Target, an HNH nuclease domain-containing protein from bacteria: MAFSEETIQQVWEKATPVAGNDPAVWRQDQCKAWIGRRFYGNRNSEYGWEIDHIVPVSKGGTDNLSNLRPLQWDNNASRQNDRLVCKITASGTHNTEK

Starting antibody Fv, numbered sequentially along each chain: VH: EVQLQQSGPVLVKPGASVKISCKASGYGFTLLIIHWVRQSNGKSLEWIGRINARNGETSYKHNFKDKASLTVDKSSSTAYMELHSLTSEDSAVYYCARTHFRYWGQGTTLTVSS VL: QAVVTQESALTTSPGETVTLTCRSSTGAITENSEVNWVQEKPDHLFTGLIAGTLDAFPGVPARFSGSLIGDKAALTITGAQTEDEAIYFCALEEGDVTVFGGGTKLTVL

Co-folded model of the target and the binder:
């Protein structure tokens, strides 16, 4: 199910601000990959990000904000054994493979 | 640092084909969309097409669909553009650029001369 | 297909604010449009400044900003510097193709 704009914004606000950058525009996911607010759902950008369920829906995870996190899309796709495997991270002002 | 390194200048005769390379360094090649753009003397930039480095999907400007063929080699982090049936009108500097046009290659000069 | 129109040339002075615009023949540019702004410095040195119409990349000098003005995309340089003298292109994505504007030559005197 698609998330509301309110939920997308609330999840965005869980991402880490970076000094010297506008936190409404640029943040980092928990892997420290750069994400851009306006690139939500955009897998054609290296700054694209998605909402991940910390506990998967298939295992009873809910859409409560406490169970949602922002992840760069390739970090979201690289989950192994329900564990986050950080593939993408920052190198200075751009993303790179870890 | 992020770099896109292009192959060197090429001089060919009309009717030839040429393959220009664009090697990405600085990691994350499979995150990239690689765009190809040319600039002729006295002209603005012309977008030729793009390729998704992850899955090889391409898009071309209509007038380049039969002129250009875009490929990638993930193992070498290199994108390629092959140009076919060259004429003098194809003489230009050809650039690769990554997603959002943030970083560009240094350009490859193509001269088509009889 | 779209025609993307930019001012051919603008002149400004160090410290002044200057705004470059980018218009599409096919309709208004909106916040949902994908416009990228690219700077060409002498000797064909190309660098992207703005993605997604509004978003200067991390590390781009703060004086550069993207915006919408009416039905056009805009690049504003707040407090122009002599090193900002360059040609500025906008690139509009429509569907799966991209169209470049003709470029604006900015002179900083």
């Amino acid at each position: 199910m698609a998330f509301s704009e309110e939920t997308i914004q609330q999840v965005w606000e869980k991402a880490t601000p970076v000094a010297g950058n506008d936190p409404a525009v640029w943040r980092q996911d928990q892997c420290k990959a750069w994400i851009g607010r306006r690139f939500y759902g955009n897998r054609n950008s290296e700054y694209g990000w998605e909402i991940d369920h910390i506990v998967p829906v298939s295992k009873g995870g809910t859409d409560n904000l406490s169970n949602l996190r922002p992840l760069q899309w390739d970090n979201n796709a690289s989950r192994q054994n329900d564990r986050l495997v950080c593939k993408i991270t920052a190198s200075g002002t751009h993303n790179t493979e870890k | 640092e992020v770099q896109l390194q292009q192959s060197g200048p090429v001089l060919v005769k009309p009717g030839a084909s040429v393959k220009i390379s664009c090697k990405a360094s600085g990691y994350g090649f499979t995150l990239l969309i690689i765009h190809w753009v040319r600039q002729s003397n006295g002209k603005s930039l012309e977008w030729i097409g793009r390729i998704n480095a992850r899955n090889g999907e391409t898009s071309y400007k209509h007038n380049f669909k039969d002129k250009a063929s875009l490929t990638v080699d993930k193992s070498s982090s290199t994108a390629y553009m092959e140009l076919h049936s060259l004429t003098s009108e194809d003489s230009a500097v050809y650039y690769c650029a990554r997603t959002h046009f943030r970083y560009w290659g240094q350009g490859t000069t193509l001269t088509v001369s009889s | 297909q779209a025609v993307v129109t930019q001012e051919s040339a603008l002149t400004t002075s160090p410290g002044e604010t200057v705004t470059l615009t980018c218009r599409s023949s096919t309709g208004a540019i909106t916040e949902n449009s994908e416009v990228n702004w690219v700077q060409e410095k002498p000797d064909h040195l190309f660098t992207g400044l703005i993605a997604g119409t509004l978003d200067a990349f991390p590390g781009v000098p703060a004086r550069f900003s993207g915006s919408l003005i009416g039905d056009k995309a805009a690049l504003t340089i707040t407090g122009a510097q002599t090193e900002d003298e360059a040609i500025y292109f906008c690139a509009l994505e429509e569907g799966d193709v991209t169209v470049f504007g003709g470029g604006t030559k900015l002179t900083v005197l």

All structures were computed, and the effect of each replacement was inferred from those predictions rather than measured.

## Trial 1: VL 34 and 55

The call on VL E34→M with VL D55→W was a predicted loss of affinity. In CDR-L2, D55 had formed a salt bridge with target R38 and lain against target V25 and W26. Tryptophan reached V25 and R38 but gave up the salt bridge and W26. In CDR-L1, M34 rested on target R38 and F39, where glutamate had only grazed F39. Removing two acids near an arginine probably cost more than the added packing returned. The starting sequence remained the working design.

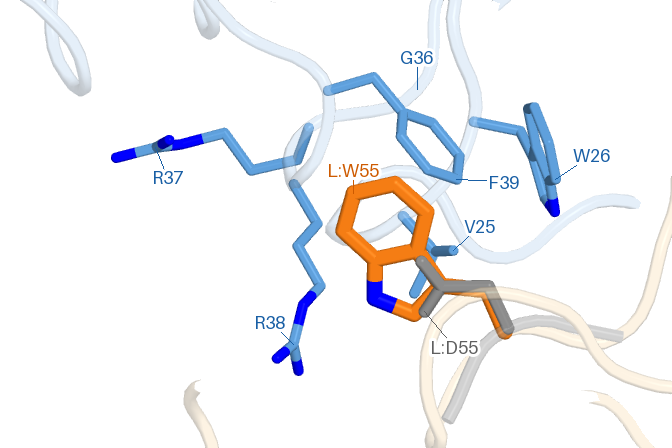
VL D55→W near target V25, W26 and R38, with the old side chain gray, the new one orange and target residues blue. Throughout, dashed lines are the polar contacts of just the one model drawn; some don't hold up in repeat predictions, and the text doesn't count them.

## Trial 2: VH 52

The VH N52→H variant was predicted to bind the target worse. This CDR-H2 asparagine had only brushed target N44, whereas histidine hydrogen-bonded to the backbone of target R43 and met target W73. Nearby, VH R54 gained a salt bridge with target D74 but also approached target K87. Repulsion between those positive charges may have outweighed the gains.

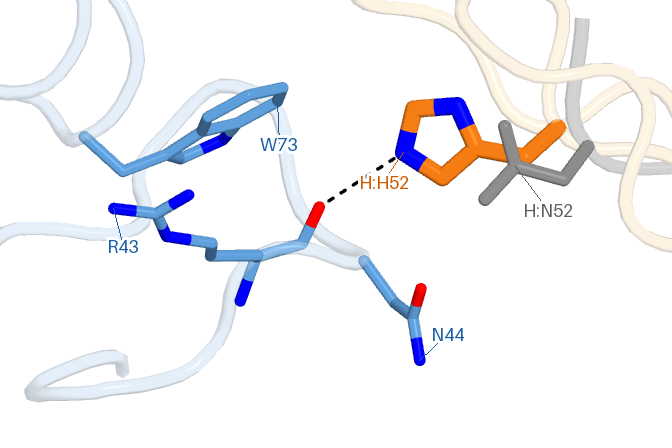
VH N52→H with target R43, N44 and W73.

## Trial 3: VH 28 and VL 58

What VH G28→L and VL P58→M did to predicted binding was improve it. In CDR-H1, leucine supplied a nonpolar side chain that settled on target I88 and T96, where glycine had made little contact. In CDR-L2, methionine kept proline's contacts with target W26, W34 and T93 and also reached target Y47, while VL F57 gained target W26. A long, flexible side chain plausibly suited this aromatic patch. Credit could not be divided between the replacements, and both entered the working design.

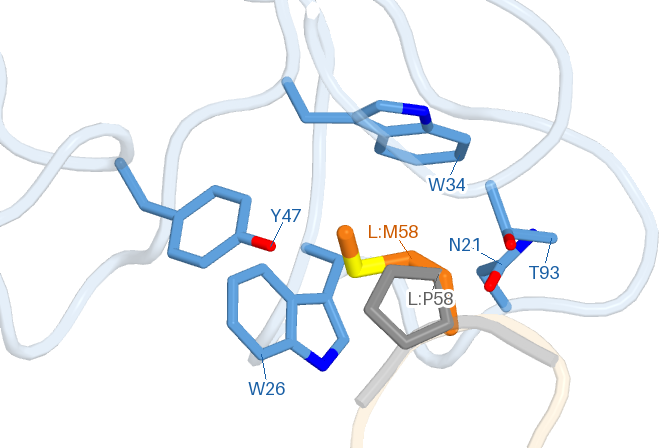
VL P58→M among target W26, W34, Y47 and T93.

## Trial 4: VH 31 and VL 33

With VH L31→F and VL S33→D in place, binding was expected to decrease relative to the working design. Phenylalanine in CDR-H1 kept leucine's contacts with target W73, D74 and I88 but lost target E46. VH R54 left target W73 and, like VH N52, hydrogen-bonded to target N44, while VL F57 lost target Y47. The ring may have been too bulky for its site. In CDR-L1, aspartate only skimmed target R38, as serine had, and formed no salt bridge.

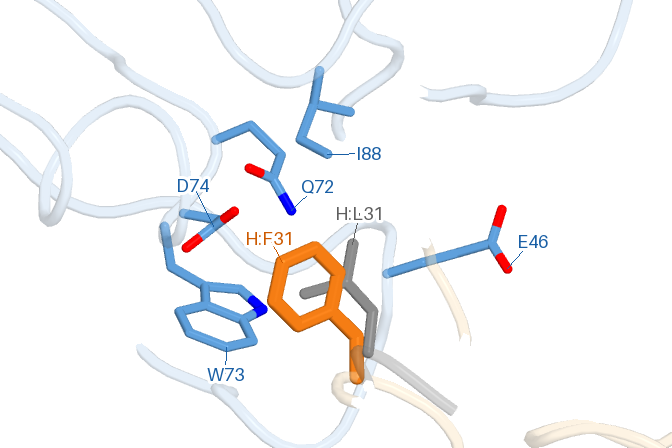
VH L31→F with target E46, W73, D74 and I88.

## Trial 5: VL 57 and 58

VL F57→I and VL M58→F, when placed in the working design, shifted predicted binding sharply for the worse. These CDR-L2 neighbors had together covered target W26, W34, Y47 and T93. The variant could not be placed on the target with confidence, so its contacts were unknown. Trading a flat ring for a branched side chain, and a flexible chain for a rigid ring, may have spoiled the fit.

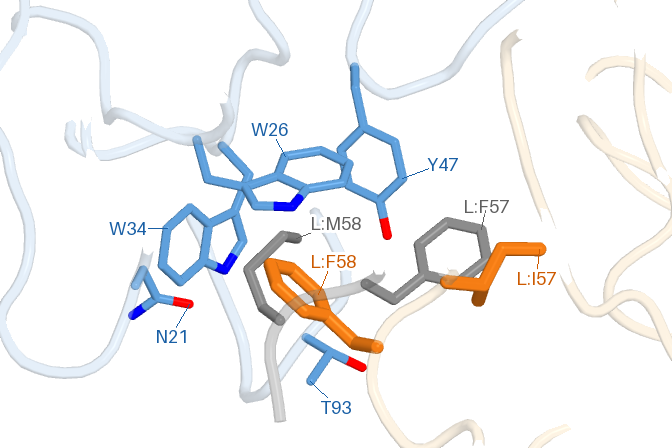
VL F57→I and VL M58→F with target W26, W34, Y47 and T93.

## Trial 6: VH 100 and VL 52

VH H100→K with VL G52→S left the Fv a much weaker binder in the prediction. H100 in CDR-H3 had lain against target F39, S45 and Y47 and hydrogen-bonded to S45, while the backbone of G52 in CDR-L2 had bonded to target R38. No reliable complex emerged. Lysine lacks a ring to set against the aromatics, and serine could have crowded the backbone contact, but either explanation remained a guess.

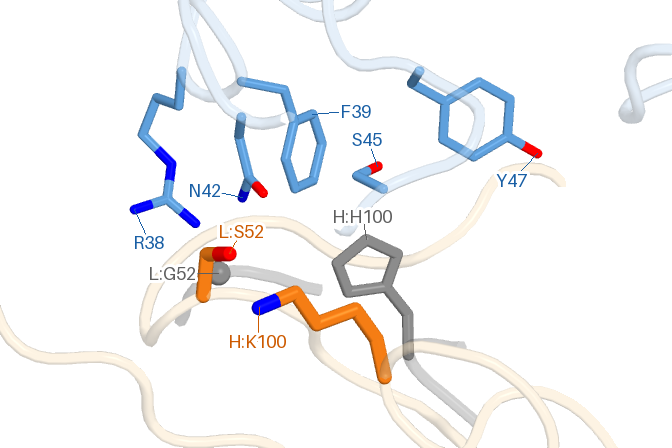
VH H100→K and VL G52→S with target R38, F39, S45 and Y47.

## Trial 7: VH 33

For VH I33→N, the prediction flagged a large loss of affinity. Both residues made only marginal contact with target N44, so the direct contacts did not explain it. Elsewhere, despite some new CDR-H1 contacts, VH H100 lost target Y47, VL F57 lost target W26, and VH R54 drew near the like charge of target K87. The nonpolar isoleucine may have supported the surrounding loops from its place in CDR-H1.

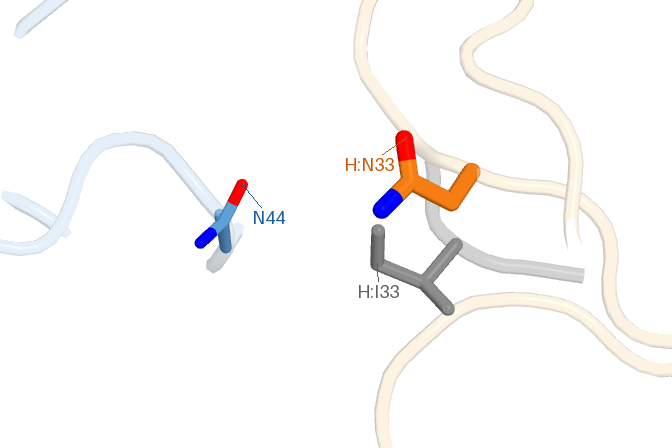
VH I33→N beside target N44.

## Trial 8: VL 31

The VL E31→D variant was predicted to bind about as well as the working design. E31 in CDR-L1 had hydrogen-bonded to target R38 through its backbone, and the shorter aspartate was left at the edge of contact. With the negative charge preserved, that bond appeared dispensable. The working design kept E31.

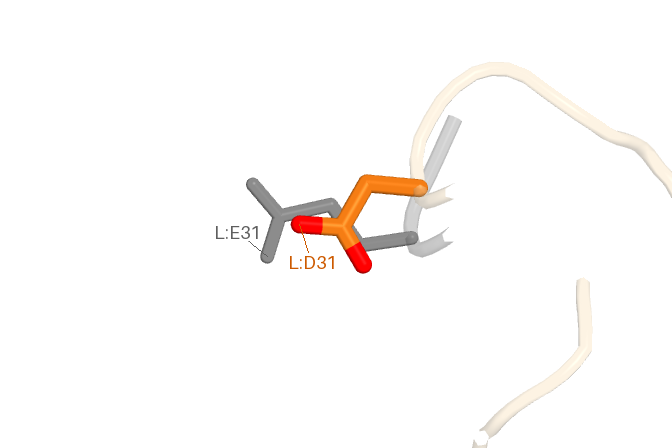
VL E31→D, with no target residue close enough to be drawn.

## Trial 9: VH 102 and VL 57

The effect of VH R102→Q with VL F57→W was to reduce predicted binding greatly. R102 in CDR-H3 had hydrogen-bonded to target Y47 and to both the side chain and backbone of target T93. The shorter, neutral glutamine made none of these bonds, and VH H100 also lost target Y47. Tryptophan met target W26 and Y47 as phenylalanine had, making the arginine's removal the likelier cause, though the pair could not be separated.

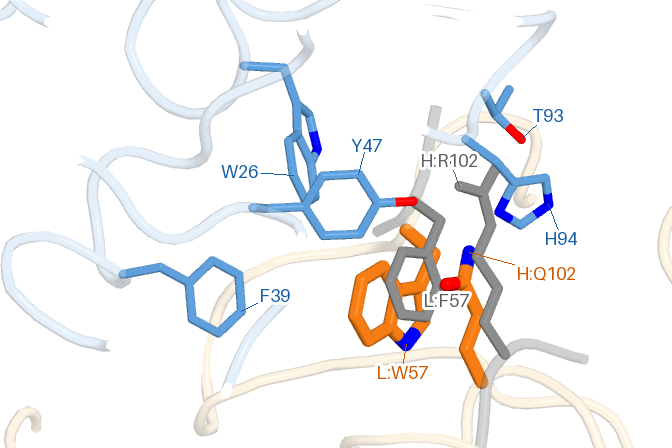
VH R102→Q and VL F57→W with target W26, Y47, T93 and H94.

## Trial 10: VL 58

Once VL M58→I was introduced, binding was expected to fall far below that of the working design. Isoleucine still touched target W26, W34 and T93 but no longer reached target Y47, and VL F57 lost target W26. These were the contacts gained when methionine arrived. Being nonpolar was evidently not enough here, and methionine's unbranched length probably mattered.

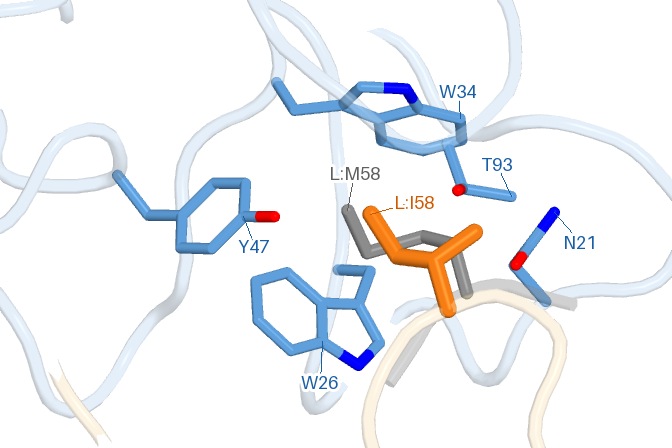
VL M58→I among target W26, W34, Y47 and T93.

## Trial 11: VL 56 and 58

Placing VL A56→I and VL M58→L in the working design moved predicted binding in a strongly unfavorable direction. The backbone of A56 in CDR-L2 had hydrogen-bonded to target W26, beside the aromatic patch occupied by M58. The modelled complex was too uncertain to show new contacts. Extra bulk at VL 56 or shorter reach at VL 58 could each have been responsible.

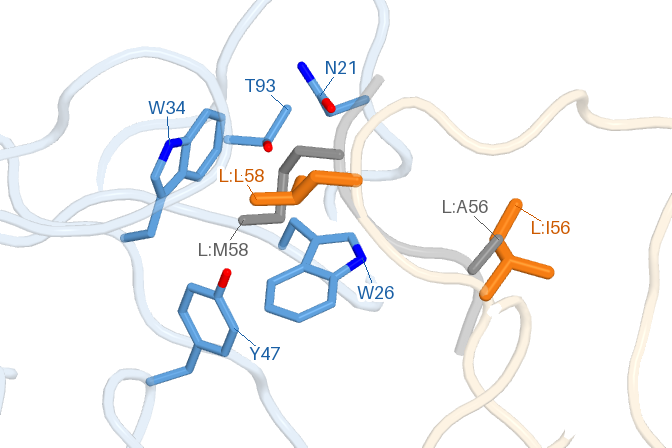
VL A56→I and VL M58→L with target W26, W34, Y47 and T93.

## Trial 12: VH 102

VH R102→M made the Fv a far weaker predicted binder. Methionine offered length without hydrogen-bond donors, and only grazed target Y47 and T93. VH H100 and VL F57 both lost target Y47, and VH L31 lost target D74. This lone replacement suggested that arginine's polar tip both bonded to the target and helped hold the neighboring contacts in place.

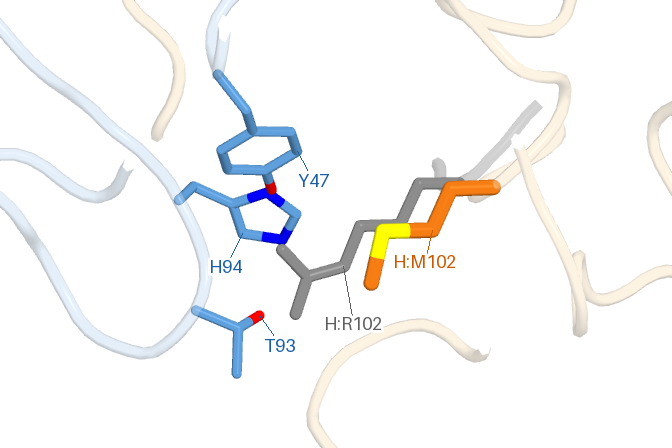
VH R102→M with target Y47, T93 and H94.

## Trial 13: VH 28 and VL 58

The call on VH L28→T with VL M58→P was a large predicted drop in affinity. Threonine exchanged leucine's packing on target I88 and T96 for a hydrogen bond to target E97. Proline, the starting residue at VL 58, kept target W26, W34 and T93 but fell short of target Y47, as isoleucine had. The new polar contact apparently could not make up for the packing lost at these sites.

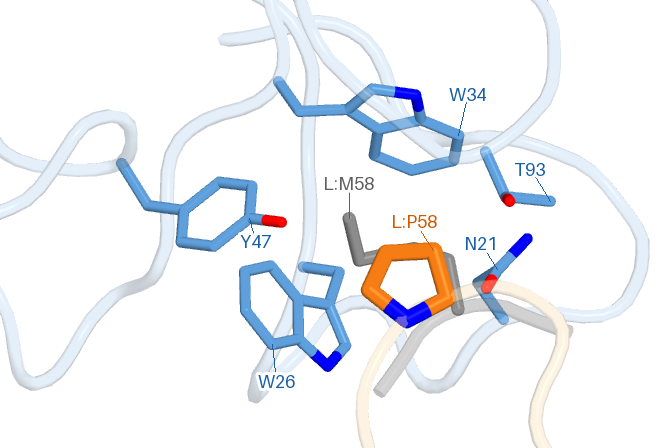
VL M58→P among target W26, W34, Y47 and T93.

## Trial 14: VH 26 and 31

The variant with VH G26→T and VH L31→I was predicted to bind the target better. Both replacements lay in CDR-H1. Threonine, like glycine, sat at the fringe of target T96, and isoleucine kept leucine's contacts with target E46, W73, D74 and I88. Framework residue VH V2 lost target H94. The contacts did not account for the gain, although branching close to the backbone may have steadied the loop. Both replacements joined the working design.

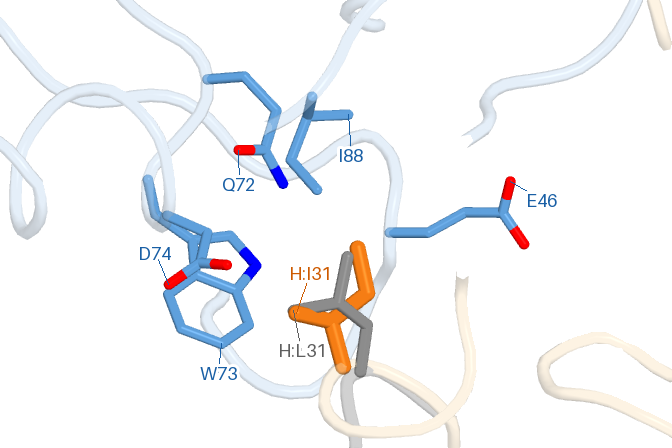
VH L31→I with target E46, W73, D74 and I88.

## Trial 15: VH 27

What VH Y27→K did to modelled binding was strengthen it. Lysine in CDR-H1 lay against target E97, as tyrosine had. A positive charge plausibly suited this acidic neighbor, though no salt bridge appeared. VH L28 also gained target E97, and VH T99 packed against and hydrogen-bonded to target E46, while VL L54 lost target R38. Part of the benefit may therefore have been indirect. K27 was carried into the working design.

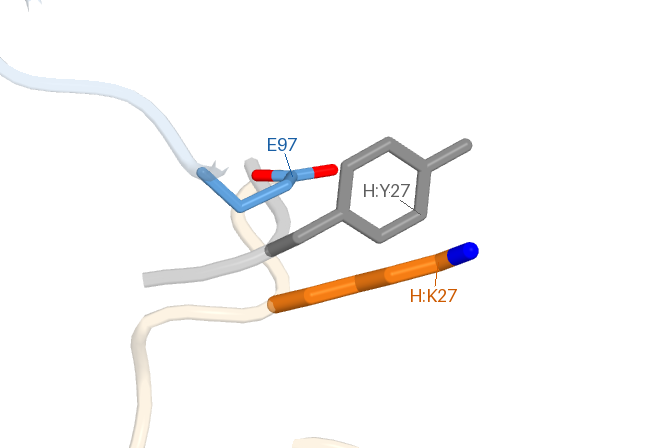
VH Y27→K beside target E97.

## Trial 16: VH 100 and 102

With VH H100→N and VH R102→Q in CDR-H3, binding was expected to decrease steeply. Asparagine kept the hydrogen bond to target S45 and the contact with target F39, but lost histidine's packing on S45 and target Y47. This time glutamine bonded to Y47 and the backbone of target T93, though not to the T93 side chain. VH T99 also lost target E46. Preserving some hydrogen bonds was apparently insufficient without the ring and the arginine.

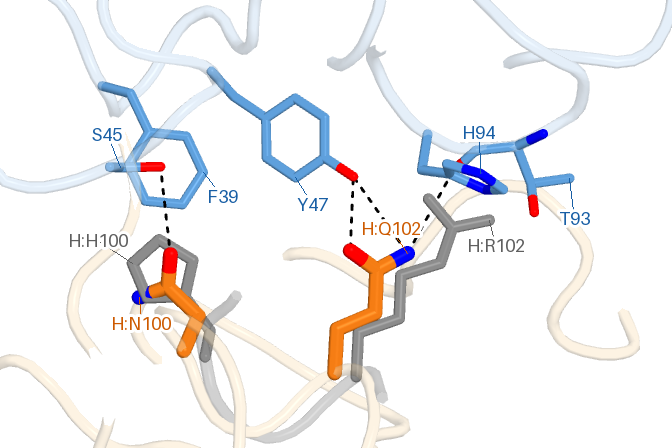
VH H100→N and VH R102→Q with target F39, S45, Y47 and T93.

## Trial 17: VL 34 and 57

VL E34→R and VL F57→L, when added to the working design, shifted predicted binding heavily downward. Leucine only brushed target W26, where phenylalanine had rested on both W26 and target Y47, and VH R102 lost its bond to Y47. At VL 34, a glutamate on the edge of target R38 became an arginine on the edge of target N42. Losing the ring probably hurt, and the charge reversal near R38 may have contributed.

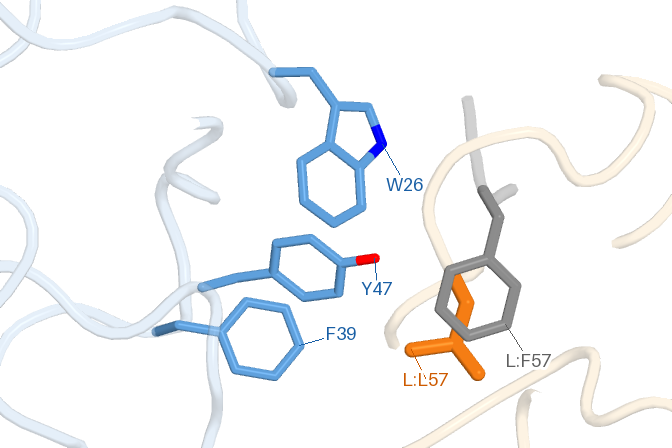
VL F57→L with target W26, F39 and Y47.

## What the target wants

The best design came from trial 15 and carried VH G26→T, Y27→K, G28→L and L31→I together with VL P58→M. It had a confidently modelled interface and was predicted to bind far better than the start.

Final sequence: VH: EVQLQQSGPVLVKPGASVKISCKASTKLFTILIIHWVRQSNGKSLEWIGRINARNGETSYKHNFKDKASLTVDKSSSTAYMELHSLTSEDSAVYYCARTHFRYWGQGTTLTVSS VL: QAVVTQESALTTSPGETVTLTCRSSTGAITENSEVNWVQEKPDHLFTGLIAGTLDAFMGVPARFSGSLIGDKAALTITGAQTEDEAIYFCALEEGDVTVFGGGTKLTVL

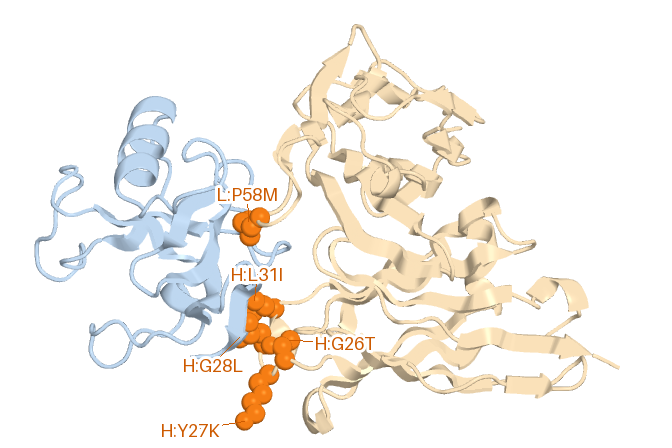
The whole final complex, with the target pale blue, the Fv pale orange and side chains that differ from the start as orange spheres.

The predictions favored enclosing target Y47 and its neighbors W26, W34, S45 and T93 from both chains. That meant arginine at VH 102 for hydrogen bonds, histidine at VH 100 for a ring that also bonds, phenylalanine at VL 57 and long, unbranched methionine at VL 58. Every variant that replaced one of these fared far worse, although only VH 102 and VL 58 were changed alone.

The favored designs also paired charges, with VL D55 at target R38, VH R98 at target E46 and VH K27 near target E97. They kept small residues at VL G52 and A56, whose backbones bonded to the target. CDR-H1 offered the most room for improvement, ending with threonine at VH 26 bonded to target E97, and leucine at VH 28 and isoleucine at VH 31 against target I88.

The predictions argued against loosening contact with target Y47, putting asparagine in place of the nonpolar VH I33, or drawing VH R54 toward target K87. On evidence from paired replacements only, they also discouraged a bulky ring at VH 31 and the removal of acids near target R38.